A proline in a surface loop, with a ring that offers a binder a rigid nonpolar surface, is the landmark of this site on 4a-hydroxytetrahydrobiopterin dehydratase from Enterovirga. The binder is a nanobody, numbered sequentially along its chain rather than by an antibody scheme. All structures and binding effects here are computed predictions, not experimental measurements.

The target sequence is MTRLTDDAIEAALVRLPGWHRDGEAIVRIVALKGFMRPLLLANAIGHLADQADHHPELTVAWGSLTIRLWTHVAGGLTQRDFDLAERIDRIVDVPR

The starting nanobody is QVQLQESGGGLVQPGGSLRLSCAASGSISSIHTMGWYRQAPGKQRELVAAINRKDLTAYADSVKGRFTISRDNAKNTVYLQMNSLKPEDTAVYYCTAFDSPYSALYWGQGTQVTVSS

Predicted starting complex, target first:
Amino acid sequence: MTRLTDDAIEAALVRLPGWHRDGEAIVRIVALKGFMRPLLLANAIGHLADQADHHPELTVAWGSLTIRLWTHVAGGLTQRDFDLAERIDRIVDVPR
Amino acid sequence: QVQLQESGGGLVQPGGSLRLSCAASGSISSIHTMGWYRQAPGKQRELVAAINRKDLTAYADSVKGRFTISRDNAKNTVYLQMNSLKPEDTAVYYCTAFDSPYSALYWGQGTQVTVSS
């Protein structure tokens, strides 16, 4: 499992326009009405993460879900983080 | 708030070309990435192309070599030149913009592209 270079991370983020780098992780904040919508989205992402055997940090708050990804054993970002983020986007970017 | 307005969609024959435009207005000083998604009937919305402030680009595999994304930062406008169009490219195309400080992703209303004989 290989940490990505800064150049590779920048290139990968072009494909993920809703995500930004925060140190050794990538983060997406999804604005959603109320509390239940963020919570239900977190549940869907949880199932996806289990299928991928790769798990984000999820923060459910009133009005938002924050999704934070990095590869713990690598101490930073790997291709697995970007692969999962792309799959998450397919769930998040469904018309509301 | 950021507002996005798409234009340039329409009906075109297979092999034809269209150029989509998307103009951003409002609180746009922190937009760092703009792009195009598309959604065909009964399918999930998918990334078509994106471009950042450094003019790095990304394309879906299905459009590489046929579509070109470009950006005019002075006009806060992104363009998608679509060549060699196929019926499979038929979809509503949505412009997007990412506003870095608030991690906000903005969507346009969409423009229909139909590729049909």

The target's Pro17 meets the binder's Thr33, Tyr37, Phe98 and Leu105. The binder's CDR2 lies along a target helix bearing Glu10, Val14 and Arg15, while CDR3 reaches the target's strand residue Ile29. Every substitution below is in the binder.

With alanine 104 to leucine introduced in CDR3, the predicted affinity falls. Ala104 has no steady target contact, and the leucine variant yields no reliable pose, so contacts cannot explain the loss. The starting design remains the running best.

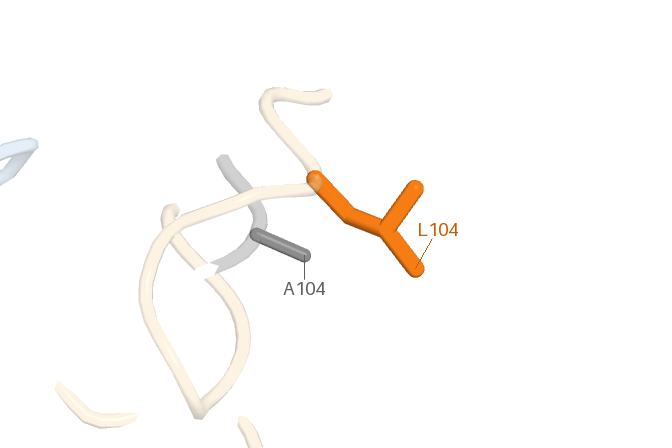
Alanine 104 to leucine, with no target residue near enough to draw; close-ups show the old side chain in gray, the new in orange and target residues in blue. Here and below, any dashes link polar atoms that lie close in one sampled model; the text follows the consensus of the predictions, so the two can differ.

The design with serine 103 to arginine is expected to bind about as avidly as the running best. This CDR3 serine rests against the target's Ile29, whereas the longer arginine lies against the target's His20 and hydrogen-bonds to it. Trading one partner for another apparently gains nothing, and serine stays.

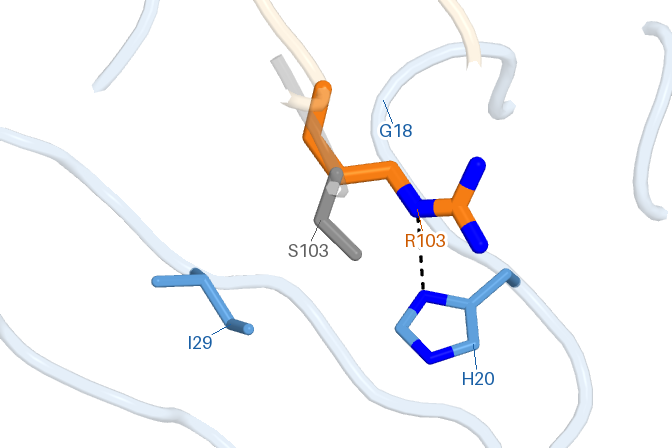
Serine 103 to arginine, with target Gly18, His20 and Ile29.

With leucine 56 to phenylalanine, the binder may well bind less avidly, by prediction. Leu56 in CDR2 touches the target's Glu10, but with phenylalanine the complex cannot be modelled with confidence. A rigid ring may fit less easily against the helix, and leucine is retained.

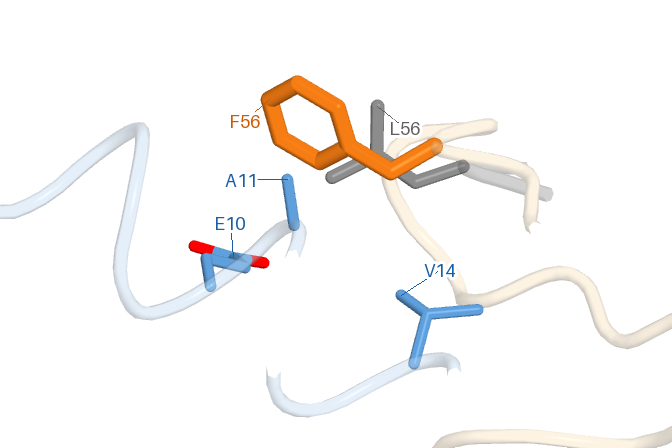
Leucine 56 to phenylalanine, with target Glu10, Ala11 and Val14.

For tyrosine 102 to threonine, the computed effect on binding is favorable. Neither residue holds a steady contact with the target, so the contacts leave the gain unexplained. A small, polar, beta-branched side chain might change how CDR3 lies. This design becomes the running best.

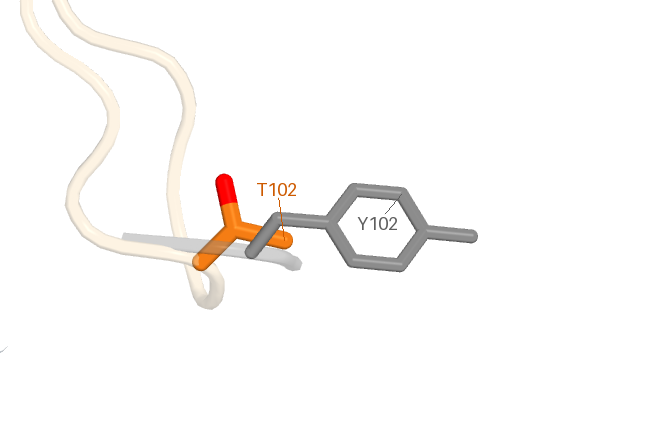
Tyrosine 102 to threonine, with no target residue near enough to draw.

With alanine 50 to valine, leucine 56 to tryptophan and alanine 58 to phenylalanine introduced together, the predicted affinity drops steeply. These CDR2 positions face the target helix, with both alanines against Val14 and Ala58 also against Arg15. No dependable pose emerges. Crowding is plausible because every side chain grows, but no single substitution can be blamed, and all are discarded.

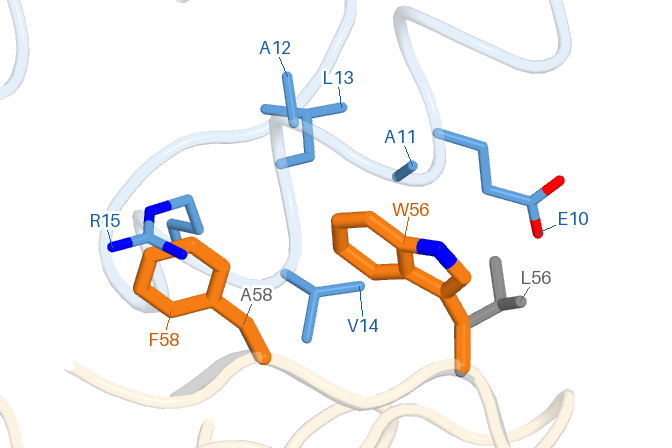
Alanine 58 to phenylalanine and leucine 56 to tryptophan, overlaid on the earlier pose, with target residues including Glu10, Val14 and Arg15.

The design with serine 103 to arginine, now alongside Thr102, is predicted to bind more avidly than the running best. Where serine touches only the target's Ile29, arginine now spans both Ile29 and His20, without the earlier hydrogen bond. Its long side chain seems to help by covering more surface, perhaps because Thr102 positions the loop differently. Arg103 is carried forward.

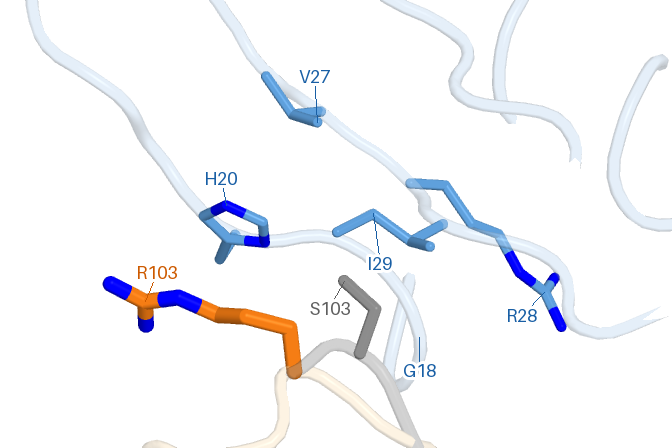
Serine 103 to arginine, with target residues including His20, Arg28 and Ile29.

With isoleucine 28 to valine, histidine 32 to glycine and leucine 56 to isoleucine, the binder may well bind more avidly, according to the model. The CDR1 positions, 28 and 32, have no steady target contact before or after. Leu56 here touches the target's Glu10, Ala11 and Val14, and isoleucine keeps Glu10 and Val14. The contacts do not account for the improvement, which belongs to the set, and all three substitutions enter the running best.

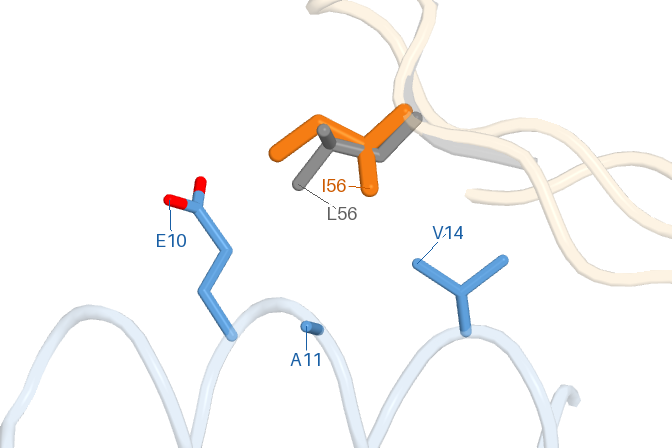
Leucine 56 to isoleucine, with target Glu10, Ala11 and Val14.

For alanine 50 to isoleucine, threonine 57 to tyrosine and arginine 103 to histidine together, the computed effect is strongly unfavorable. Beforehand, Ala50 sits against the target's Val14, Thr57 grazes it, and Arg103 covers the target's His20 and Ile29. Afterward the binder's placement is uncertain. Extra bulk in CDR2 or shorter reach in CDR3 could be responsible, and none of these substitutions is kept.

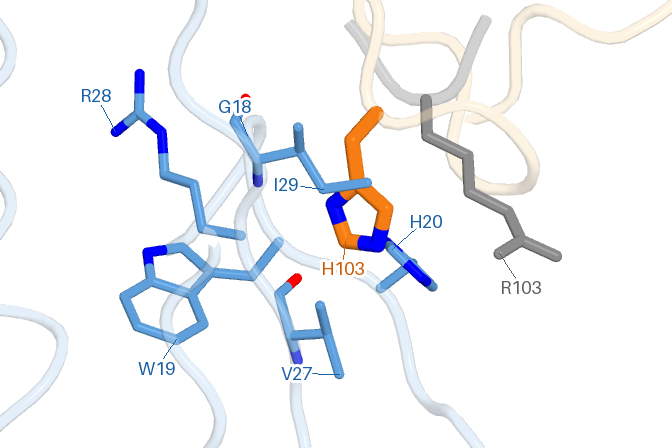
Arginine 103 to histidine, overlaid on the earlier pose, with target residues including His20 and Ile29.

With asparagine 52 to isoleucine introduced, the predicted affinity falls sharply. Asn52 in CDR2 lies against the target's Val14, which might seem to invite a hydrophobic partner, yet isoleucine gives no trustworthy pose. Its branching may fit poorly, or the asparagine amide may help shape the loop. Asn52 stays.

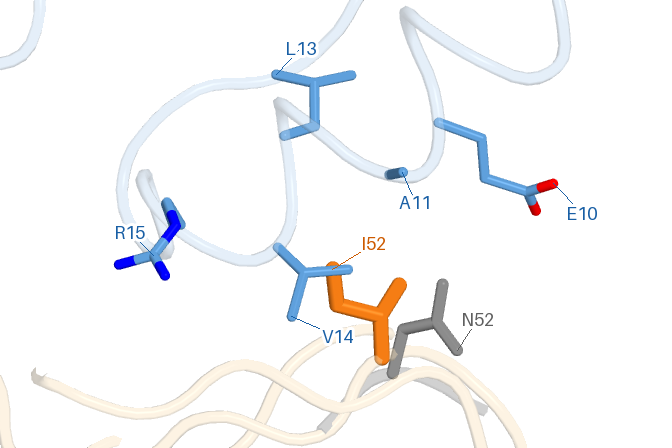
Asparagine 52 to isoleucine, overlaid on the earlier pose, with target residues including Glu10 and Val14.

The design with phenylalanine 98 to aspartate is expected to bind far less avidly than the running best. At this stage the CDR3 ring covers the target's Gly18 and His20. Aspartate instead hydrogen-bonds to the Gly18 backbone, and the binder's Thr33 loses the target's Pro17. Elsewhere, the binder's Ile56 gains the target's Ala11, and its Lys64 moves away from the like-charged target Arg15. These benefits probably cannot repay losing the aromatic surface and desolvating a carboxylate, so Phe98 is retained.

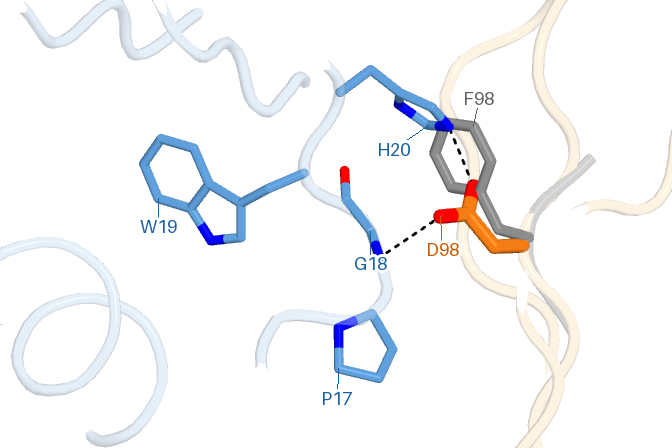
Phenylalanine 98 to aspartate, with target Pro17, Gly18, Trp19 and His20.

With alanine 104 to leucine in the present background, the binder may well bind more avidly, by prediction. Alanine has no steady partner, while leucine reaches the target's Ile29 and Ala31, a nonpolar patch suited to an aliphatic side chain. The same substitution is unfavorable in the starting design, so the intervening changes, perhaps those at 102 and 103, appear to make this patch accessible. Leu104 joins the running best.

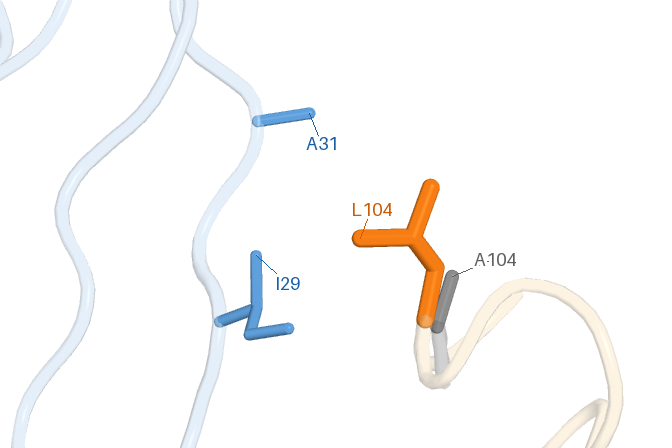
Alanine 104 to leucine, with target Ile29 and Ala31.

For threonine 102 to leucine, the computed effect is strongly unfavorable. Threonine has no steady target contact. Leucine just brushes the target's Ala31, while the binder's Leu104 loses its hold on that residue. A larger side chain here may disturb the loop's fit, which would also agree with threonine outperforming tyrosine. Thr102 stays.

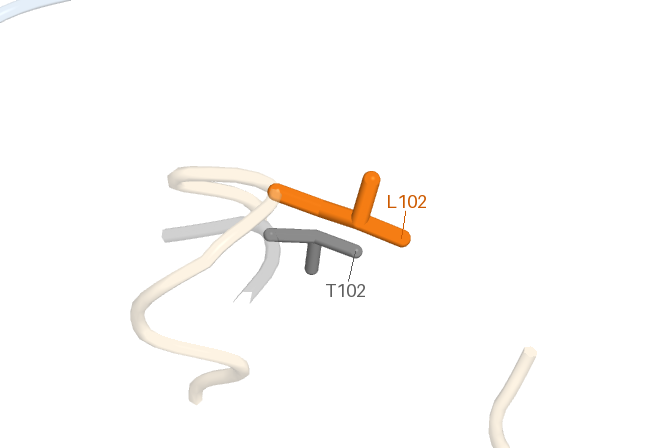
Threonine 102 to leucine, with the old binder overlaid on the new pose and no target residue near enough to draw.

With tyrosine 59 to aspartate introduced in CDR2, the predicted affinity holds about steady. Both residues hydrogen-bond to the target's Arg15 through the binder's backbone, which likely explains why the side chain matters little. No salt bridge appears, and the running best keeps tyrosine.

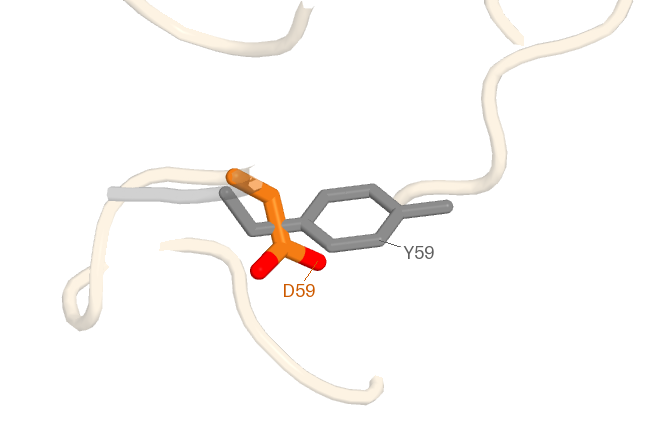
Tyrosine 59 to aspartate, with no target residue near enough to draw.

The design with alanine 50 to leucine is predicted to bind far less avidly than the running best. Alanine touches only the target's Val14. Leucine adds the target's Arg15 and Pro17, and the binder's Phe98 also meets Pro17. More contact need not mean a better fit: the space probably suits only a small residue, consistent with the losses in the combined designs carrying valine or isoleucine here. Ala50 is retained.

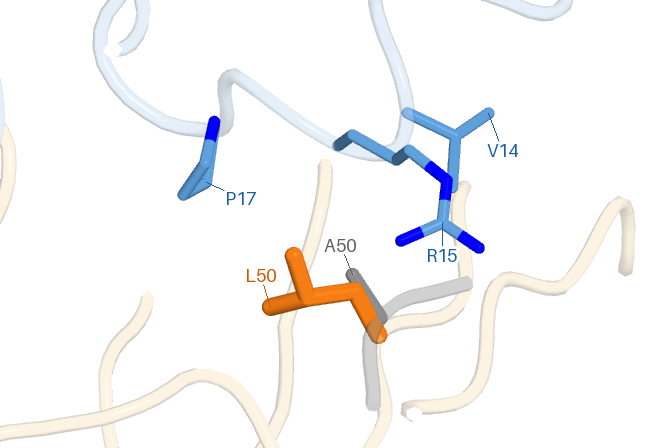
Alanine 50 to leucine, with target Val14, Arg15 and Pro17.

With threonine 57 to glutamine, the binder may well bind much as before, according to the model. Either CDR2 side chain only skims the target's Val14, suggesting a peripheral position where one polar residue serves as well as the other. Threonine stays.

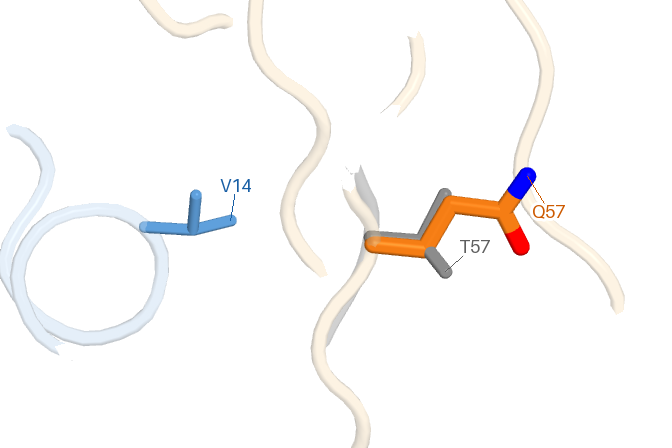
Threonine 57 to glutamine, with target Val14.

For isoleucine 56 to leucine, the computed effect is essentially null. Leucine keeps the target's Glu10 but gives up Val14. The two isomers seem interchangeable here, hinting that the earlier gain involving Ile56 owes more to the accompanying CDR1 substitutions. Isoleucine is kept.

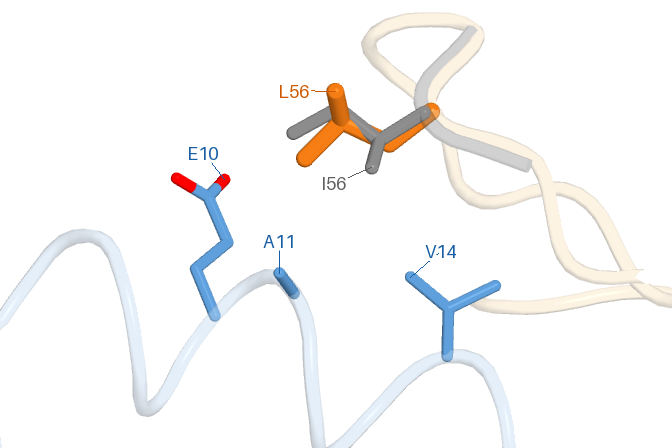
Isoleucine 56 to leucine, with target Glu10, Ala11 and Val14.

The best design overall carries Val28, Gly32, Ile56, Thr102, Arg103 and Leu104. It is predicted to bind far better than the start, with a confidently modelled interface.

Its sequence is QVQLQESGGGLVQPGGSLRLSCAASGSVSSIGTMGWYRQAPGKQRELVAAINRKDITAYADSVKGRFTISRDNAKNTVYLQMNSLKPEDTAVYYCTAFDSPTRLLYWGQGTQVTVSS

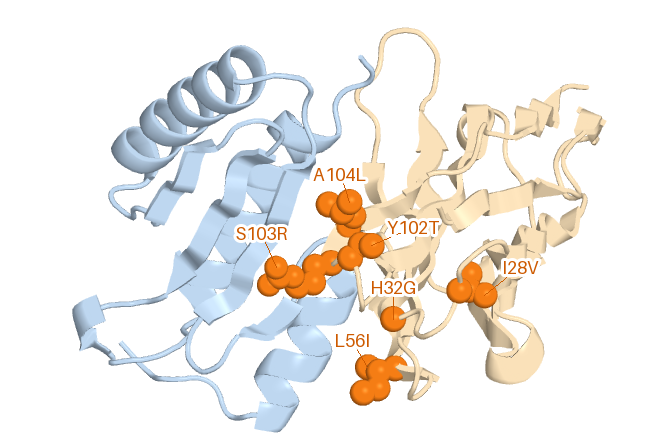
The final complex, with the target pale blue, the binder pale orange and side chains that differ from the start as orange spheres.

Against the target's helix, the predictions favor a compact CDR2: alanine at 50, asparagine at 52 and leucine or isoleucine at 56. The binder's Ala58, the salt bridge from its Lys54 to the target's Glu10, and the backbone hydrogen bond from position 59 to the target's Arg15 complete this face. The binder's Thr33, Tyr37 and Leu105 surround the target's Pro17, and framework Gln39, Arg45 and Trp107 meet the target's Pro95 and Asp93, though none of these is varied.

In CDR3, the predictions favor aromatic Phe98 over the target's Gly18 and His20, long Arg103 across His20 and Ile29, and aliphatic Leu104 on Ile29 and Ala31. The last two help only in backgrounds that already carry small, polar Thr102. The choices to avoid are added bulk at 50, isoleucine at 52, an aromatic ring at 56, aspartate at 98 and a large side chain at 102.